The target is profilin from malvids.

Target sequence: MLIAFLFHLFQFKADEITGIMNDFNEPGTLAPTGLYLGGTKYMVIQGEPGAVIRGKKGPGGVTVKKTSMALIIGIYDEPMTPGQCNMIVERLGDYLMEQGL

Starting antibody Fv, numbered sequentially along each chain: VH: QVQLQESGPGLVKPSQTLSLSCTVSGGSITGPYDVWSWIRQYPGKGLEWIGYILYSGKTDYNPSLKSRITISQHTSENQFSLKLNSVTVADTAVYYCARGNSDREEYSWHEIWGQGTMVTVSS VL: QSVLTQPPSASGSPGQSVTISCTGTSSDIRDDDFVSWYQHHPGKAPKLIISEFDVRPSGVPDRFSGSKSGNTASLTVSGLQAEDEAEYYCSSFAKDIPLVFGGGTKLTVL

Modelled complex:
């Protein structure tokens, strides 16, 4: 699985990625415990089952889009809005899916 | 608007199984990002989380109670349930069910609670 | 098990402010943990009034505010009114127990 950053340099831990993949396989699994990326904890908000996981911490957050071969991860803070990050990450993910990726 | 209502016997004898249901109205128990919880309050004490169930059927339980708890979903009745085995007087409490929910931009962790049901364990 | 410590009681006169503390005894309240506050009137369901340390859900009066400093979260009730007399519980996300509750604080309006 290829992991891509759109807006930030990050060191991801293996257990953080495993947690994300578990939620894609069984949606909602992260909701009771939170989403971790680079040691930062986000409250899980409504995603798209099997396709998109979204997290929030104050005015910032994260969008995770799964494709056939990659995870596309966007991390944002003010002045970017959740909707702007979702649009960028999810459109890139949709394009990659159309290309078989 | 989603509403929760606990139901079950108010009196249970020691060593028996306590069984409670939470009926959900104004919404569906099958939302993938909802967390359905049981919480109790002992007489004269604070709140204690018991466990949760997700739409997938996945559960997790308070370690101090884990060996005695089963939480199940009953999607045809839009309910989820709690079974607590081998009860003692120490399990006498008000039992609440609760929902955690969110939308695409904000979270709403455990915003909606039932009114609670008193369960007494006594001979 | 994680423990959240609250004073057992607090009091104030109408119109004044009261602050209730919630202190972790381990890693229960860290920079990356989330603390919530619940209001509980006897005979009613608990009500979420503060999430993520300082966020008010829709419909909660702005006289309720939350904050965090170090290992302590605080709930402040300003402009105290008679209906604020209740029990107040803090809670946090713990890795093993999603809802760790404090022991509760009984707030009395004098």
């Amino acid at each position: 699985m290829l992991i891509a950053f759109l807006f930030h340099l990050f060191q991801f831990k293996a257990d953080e990625i495993t947690g994300i993949m578990n939620d894609f396989n069984e949606p909602g699994t992260l909701a009771p415990t939170g989403l971790y990326l680079g040691g930062t904890k986000y409250m899980v908000i409504q995603g798209e089952p099997g396709a998109v996981i979204r997290g929030k911490k104050g005015p910032g957050g994260v969008t995770v889009k799964k494709t056939s071969m990659a995870l596309i991860i966007g991390i944002y803070d003010e002045p970017m809005t959740p909707g702007q990050c979702n649009m960028i990450v999810e459109r890139l993910g949709d394009y990659l899916m159309e290309q078989g990726l | 608007q989603v509403q929760l209502q606990e139901s079950g016997p108010g009196l249970v004898k020691p060593s028996q199984t306590l069984s409670l249901s939470c009926t959900v109205s104004g919404g569906s128990i099958t939302g993938p990002y909802d967390v359905w919880s049981w919480i109790r309050q002992y007489p004269g004490k604070g709140l204690e989380w018991i466990g949760y169930i997700l739409y997938s059927g996945k559960t997790d339980y308070n370690p101090s109670l884990k060996s005695r708890i089963t939480i199940s979903q009953h999607t045809s009745e839009n309910q989820f349930s709690l079974k607590l085995n081998s009860v003692t007087v120490a399990d006498t409490a008000v039992y609440y069910c609760a929902r955690g929910n969110s939308d695409r931009e904000e979270y709403s962790w455990h915003e909606i609670w039932g009114q609670g049901t008193m369960v007494t364990v006594s001979s | 098990q994680s423990v959240l410590t609250q004073p057992p009681s607090a009091s104030g006169s109408p119109g004044q402010s009261v602050t209730i503390s919630c202190t972790g005894t381990s890693s229960d309240i860290r920079d990356d943990d989330f603390v919530s506050w619940y209001q509980h009137h006897p005979g009613k369901a608990p009500k979420l009034i503060i999430s993520e340390f300082d966020v008010r859900p829709s419909g909660v009066p702005d006289r309720f505010s939350g904050s965090k400093s170090g290992n302590t979260a605080s709930l402040t009730v300003s402009g105290l009114q008679a209906e604020d007399e209740a029990e107040y519980y803090c809670s946090s996300f713990a890795k093993d127990i999603p809802l760790v509750f404090g022991g509760g604080t009984k707030l009395t309006v004098l």

All structures and outcomes here are computed, and none comes from experiment.

## Mutant 1

Heavy S56R/light F34K replaces a serine hydrogen-bonded to target Glu26 and a ring lying against target Lys41, Tyr42, Met43 and Lys57. The mutant is expected to fall far short of the template, the best design so far, which is still the starting Fv. It cannot be placed reliably on the target. A lysine near two target lysines may be repelled, though Arg56 could share the blame.

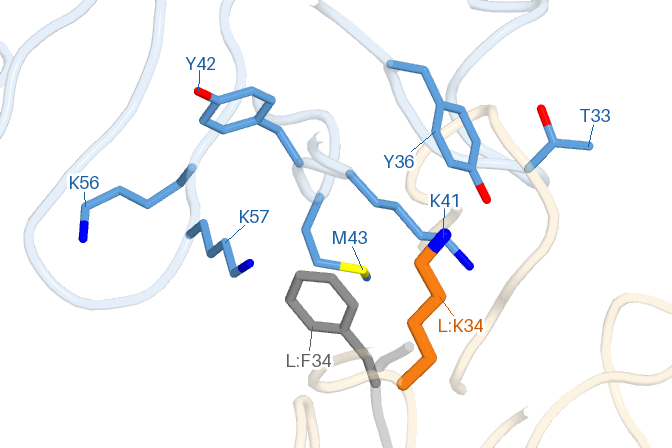
Light F34K, overlaid on the template's pose, near target Lys41, Tyr42, Met43 and Lys57, with the old side chain gray, the new one orange and the target blue. The close-ups each come from a single predicted structure, whose polar contacts are dashed; only those that persist from model to model count as bonds in the text.

## Mutant 2

Heavy Y52H/light F93I changes the rings touching target Pro32 and target Lys41 and Met43, respectively. Binding is likely much looser than the template's, and the pose is uncertain. Both replacements are smaller and may cover these nonpolar surfaces less well.

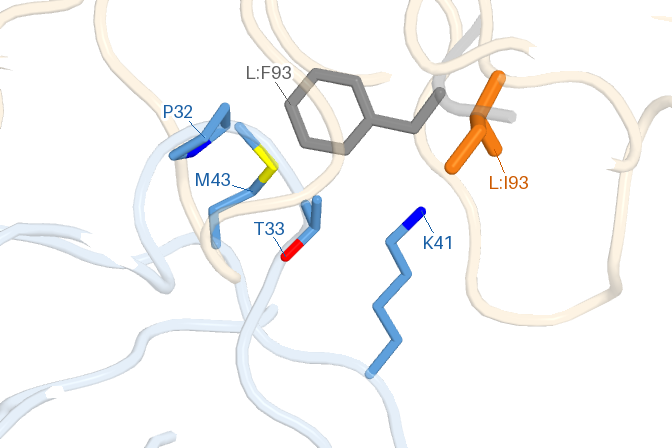
Light F93I, overlaid on the template's pose, near target Lys41 and Met43.

## Mutant 3

In heavy Y33F/R104F, the original tyrosine rests on target Gly28, Gln46, Gly47 and Pro49, and the arginine sits near the like-charged target Arg54. The modelled interface binds far worse, with no dependable geometry. Any relief of charge repulsion seems outweighed, perhaps by loss of the tyrosine hydroxyl or by exposure of the oily Phe104.

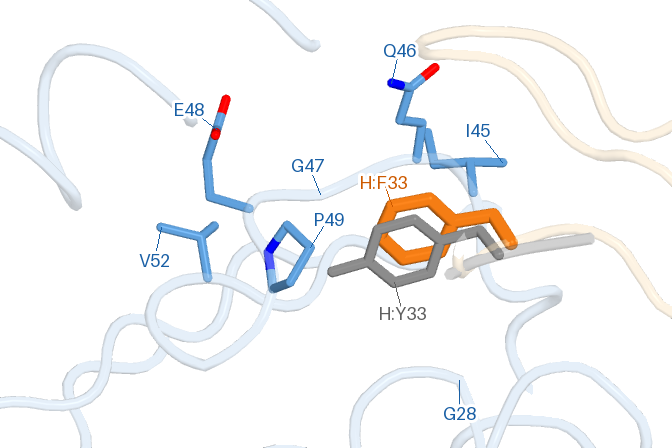
Heavy Y33F with target Gly28, Gln46, Gly47 and Pro49.

## Mutant 4

Heavy Y33L/Y52H removes the tyrosine over target Gly28, Gln46, Gly47 and Pro49 and the one against target Pro32. In the model this is a much weaker binder, and its placement is unresolved. Flat rings suit glycine and proline surfaces, which branched leucine and smaller histidine may match poorly.

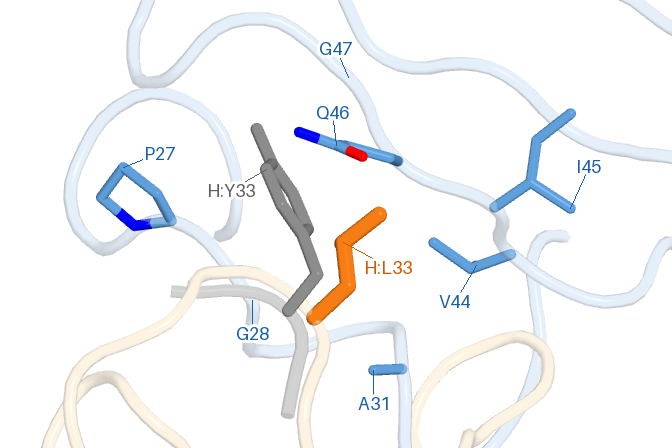
Heavy Y33L, overlaid on the template's pose, near target Gly28, Gln46 and Gly47.

## Mutant 5

Heavy Y55R/D103G alters a tyrosine touching target Pro27 and an aspartate that forms a backbone-to-backbone hydrogen bond with target Gln46. Predicted affinity is roughly maintained, and the template is kept. Heavy Arg55 finds no lasting partner, heavy Gly103 only grazes target Ile45 and Gln46, and heavy Ser102 loses its bond to the Gln46 backbone. These contacts appear dispensable, unless the two substitutions offset each other.

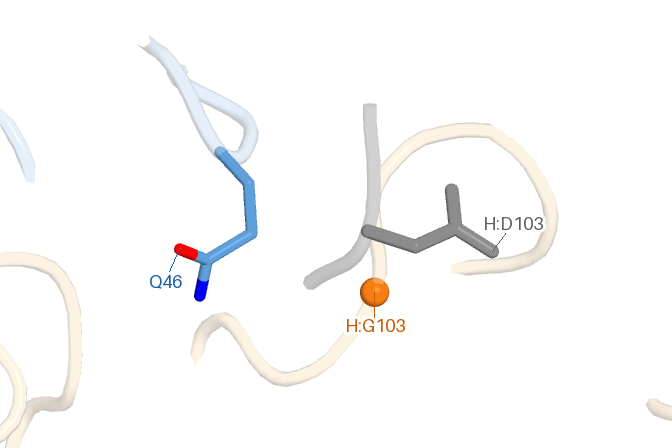
Heavy D103G beside target Gln46.

## Mutant 6

Heavy S102I/light F34E replaces a serine that touches target Ile45 and bonds to the Gln46 backbone, along with the ring on target Lys41, Tyr42, Met43 and Lys57. The mutant is expected to trail the template by a wide margin. No trustworthy pose emerges. Glutamate could complement the lysines, but it gives up aromatic packing, while isoleucine adds bulk and has no hydroxyl.

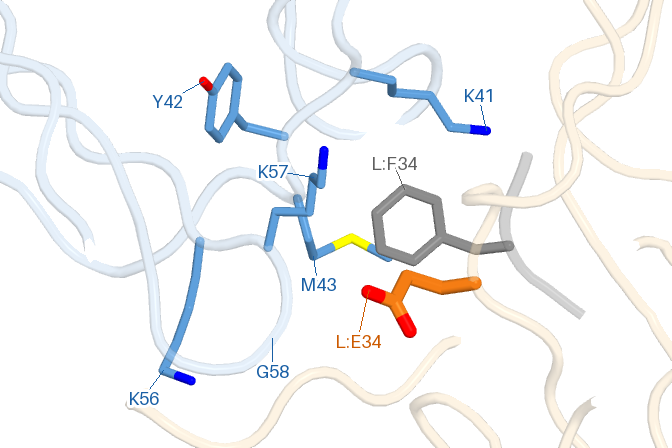
Light F34E among target Lys41, Tyr42, Met43 and Lys57.

## Mutant 7

Heavy Y33N/Y107D exchanges the tyrosine on target Gly28, Gln46, Gly47 and Pro49 and the one on target Met43 and Ile45. Binding is likely looser than the template's, and the new contacts cannot be read with confidence. Short polar side chains probably leave these largely nonpolar patches uncovered.

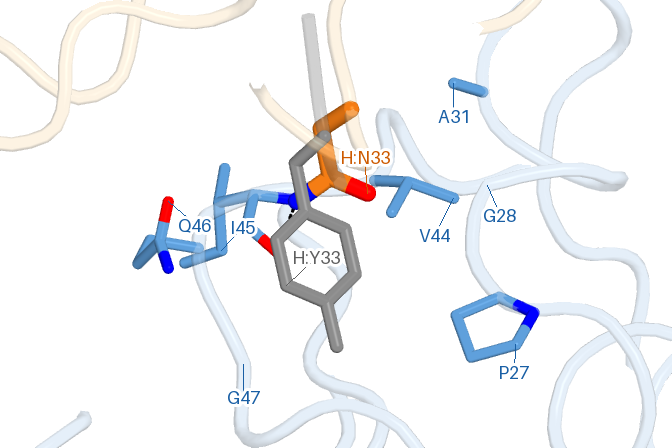
Heavy Y33N near target Gly28, Gln46 and Gly47.

## Mutant 8

Heavy E105D/light F34Y shortens a glutamate that skims target Ile45, Lys56 and Pro82, and adds a hydroxyl to the ring on target Lys41, Tyr42, Met43 and Lys57. The computed interface binds worse. The pose is doubtful, so contacts do not explain why such conservative substitutions cost anything.

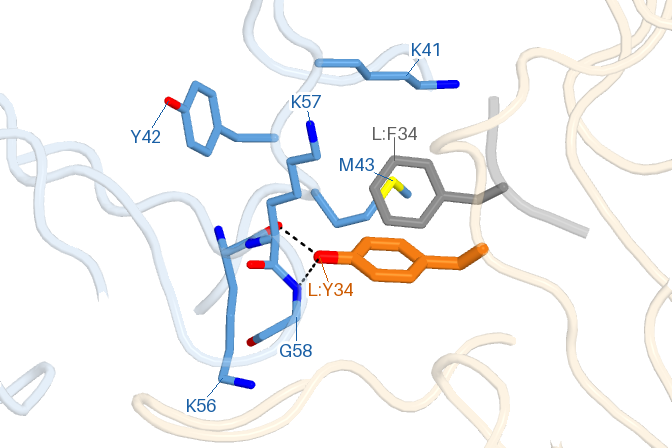
Light F34Y among target Lys41, Tyr42, Met43 and Lys57.

## Mutant 9

Heavy Y33F/S102A removes two hydroxyls, from the ring over target Gly28, Gln46, Gly47 and Pro49 and from the serine bonded to the Gln46 backbone. As modelled, the mutant is a weaker binder with an unsettled orientation. At least one hydroxyl probably matters, although only the serine's has an identified hydrogen bond to the target.

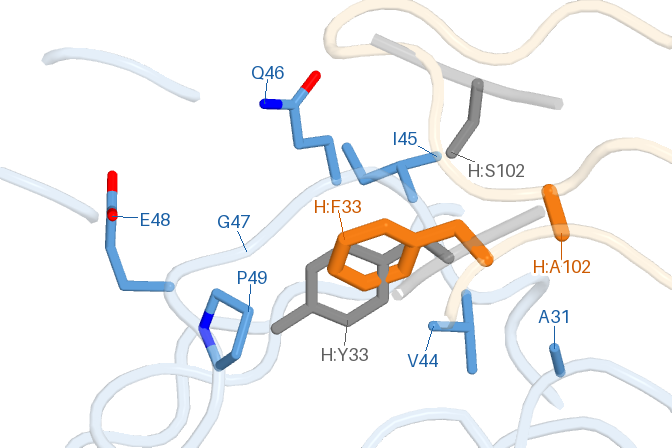
Heavy Y33F/S102A near target Ile45, Gln46, Gly47 and Pro49.

## Mutant 10

Heavy Y33I/S102N changes the same tyrosine and serine, which meet from either side of target Gln46 in sequence, at Gly47 and Ile45, as well as touching Gln46 itself. Predicted affinity drops sharply, and no reliable complex forms. Asparagine can donate hydrogen bonds but may be too large here, and isoleucine lacks a flat face. Neither effect is isolated.

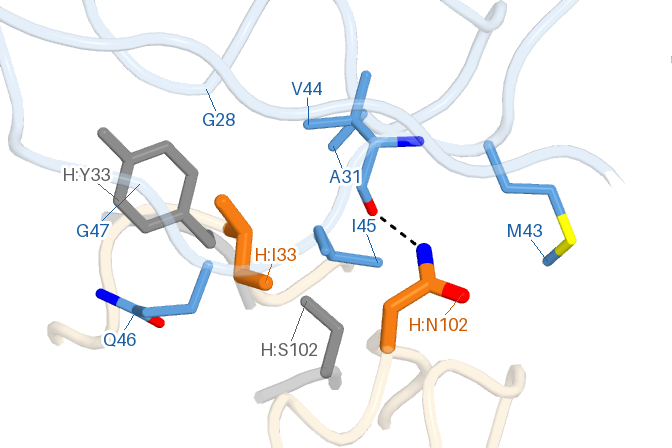
Heavy Y33I/S102N near target Gly28, Ile45, Gln46 and Gly47.

## Mutant 11

Heavy P32Y/E106M replaces a proline against target Pro27 and Pro49 and a glutamate at the fringe of target Ile45. The mutant is expected to surpass the template, and both substitutions are carried forward. Heavy Tyr32 meets the same prolines, and heavy Met106 remains marginal. Heavy Tyr55 gains a hydrogen bond to the target Pro27 backbone, while heavy Trp109 loses target Met43. An aromatic face may cover the prolines better, but removing the glutamate's charge could also contribute.

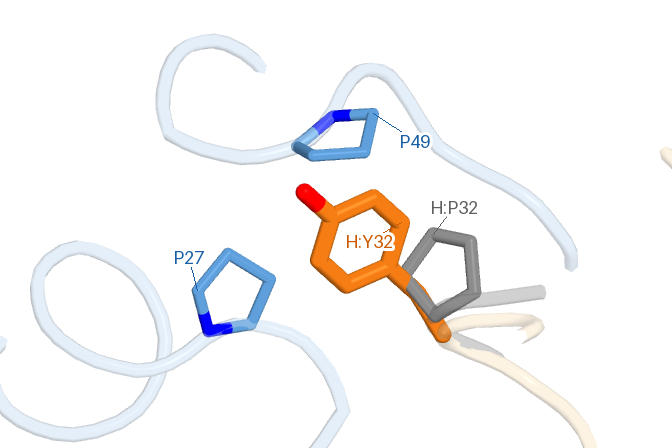
Heavy P32Y with target Pro27 and Pro49.

## Mutant 12

Heavy L54R/D103N changes a leucine on target Pro32 and the aspartate whose backbone bonds to target Gln46. Binding is likely far looser than the new template's, with no credible pose. Since position 103 accepted glycine in mutant 5, a long charged arginine against the proline is the likelier cause, though it is not tested alone.

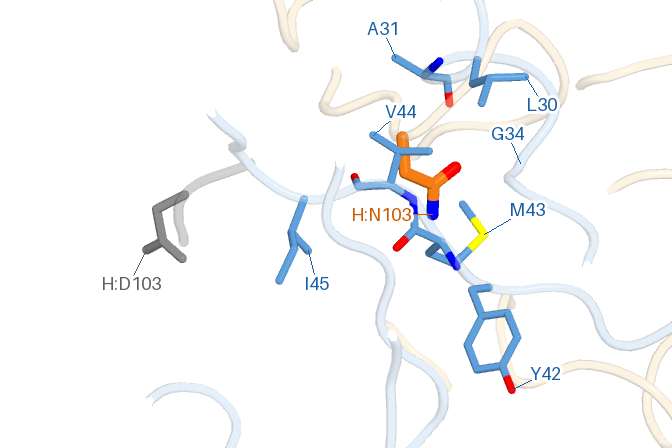
Heavy D103N, overlaid on the template's pose, near target Met43, Val44 and Ile45.

## Mutant 13

Heavy S102R/Y107R puts arginines in place of the serine at target Ile45 and Gln46 and the tyrosine now touching target Met43. The predicted interface binds much worse, and its arrangement is uncertain. Arginine may crowd the serine's site, and two added positive charges may suit a surface bearing target Arg54 and Lys56 poorly.

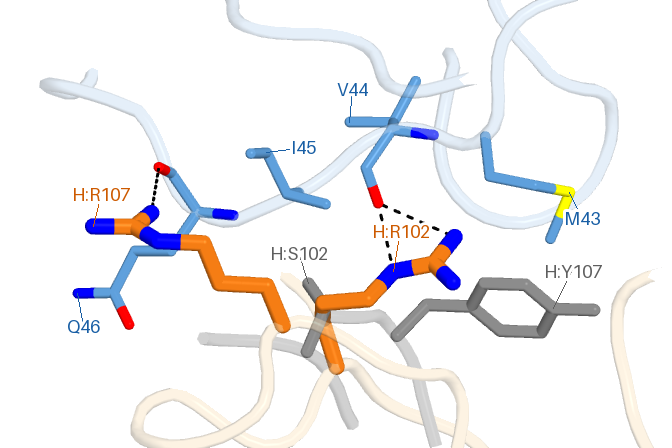
Heavy S102R/Y107R near target Met43, Ile45 and Gln46.

## Mutant 14

Heavy G100R/W109F alters a glycine with no persistent target contact and a tryptophan resting on target Pro32. In the model this is a much stronger binder, and it becomes the template. Heavy Arg100 hydrogen-bonds to the target Ala31 backbone, heavy Phe109 lies on target Met43, Val44 and Ile45, and heavy Tyr107 gains target Ile45, Lys56 and Pro82. Heavy Tyr55 lets go of target Pro27, and heavy Asp103 loses its bond to target Gln46. The smaller ring may make room for the arginine and let CDR-H3 reseat, so the credit belongs to the pair.

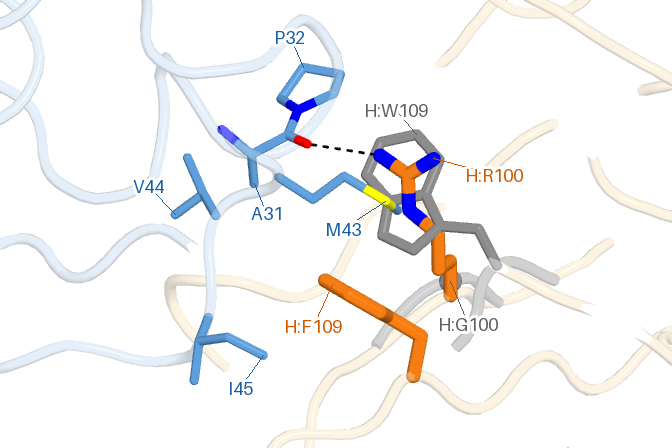
Heavy W109F/G100R near target Ala31, Pro32, Met43, Val44 and Ile45, with the earlier binder overlaid on the mutant's pose.

## Mutant 15

Heavy D103S/light D54N neutralizes two aspartates, the first now just brushing target Ile45 and the second making no consistent target contact. Predicted affinity increases, and both substitutions are kept. Heavy Ser103 only skims target Ile45 and Gln46, and light Asn54 still has no stable partner. However, heavy Ser102 gains a bond to the target Val44 backbone, the heavy Arg104 backbone bonds to target Gln46, and heavy Tyr107 reaches target Arg54. Heavy Phe109 gives up target Val44 and Ile45. The benefit seems indirect, perhaps a further settling of CDR-H3.

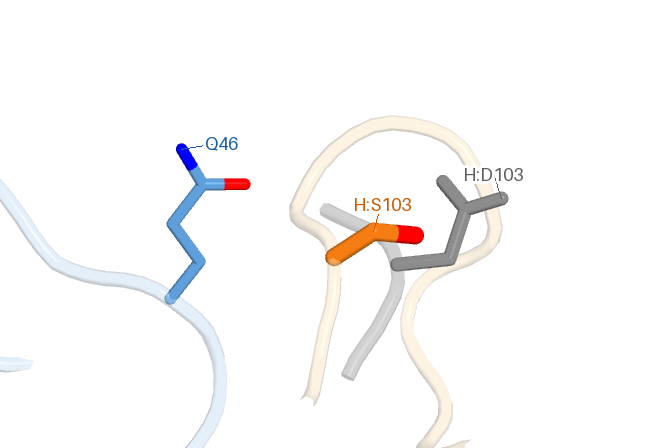
Heavy D103S beside target Gln46.

## Final design

Mutant 15 is the best overall, carrying heavy P32Y/G100R/D103S/E106M/W109F and light D54N. Its interface is confidently modelled, and it is predicted to bind far better than the starting Fv.

Final sequence: VH: QVQLQESGPGLVKPSQTLSLSCTVSGGSITGYYDVWSWIRQYPGKGLEWIGYILYSGKTDYNPSLKSRITISQHTSENQFSLKLNSVTVADTAVYYCARRNSSREMYSFHEIWGQGTMVTVSS VL: QSVLTQPPSASGSPGQSVTISCTGTSSDIRDDDFVSWYQHHPGKAPKLIISEFNVRPSGVPDRFSGSKSGNTASLTVSGLQAEDEAEYYCSSFAKDIPLVFGGGTKLTVL

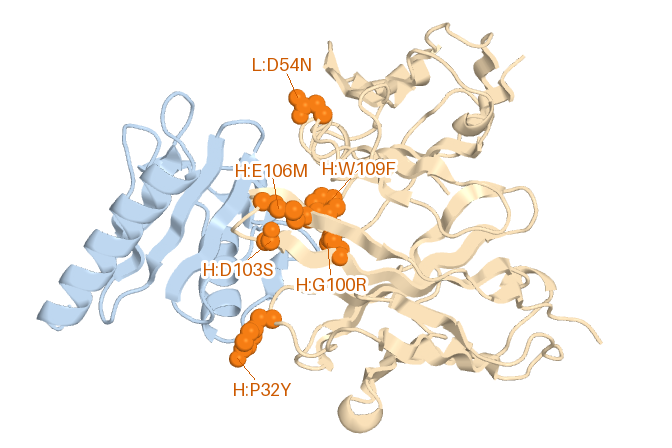
The whole final complex, with the target pale blue, the binder pale orange and side chains that differ from the start as orange spheres.

The predictions favor aromatic and nonpolar cover for this target's prolines and glycines. Heavy Tyr32 and Tyr33 lie over Pro27, Gly28, Gly47 and Pro49, while heavy Val35, Tyr52 and Leu54 meet Pro32. Target Met43 takes phenylalanines at heavy 109, light 34 and light 93, and heavy Tyr107 spans target Ile45, Arg54, Lys56 and Pro82.

Exposed target backbone calls for hydrogen-bonding partners: a long arginine at heavy 100 for Ala31 and Pro32, and a small serine at heavy 102 for Val44 and Gln46. Charges pair up around these contacts. Light Asp28 forms a salt bridge with target Lys41, light Asp31 and Asp33 with Lys57, light Glu52 with Lys56, and heavy Arg104 with Glu48.

The predictions discourage replacing heavy Tyr33, Tyr52, Ser102 or Tyr107, or light Phe34, and putting charges on nonpolar contact sites such as heavy 54. Every mutant that does so fares worse, although each carries two substitutions, so individual blame is an inference. Heavy 55, 103 and 106 appear more open to change.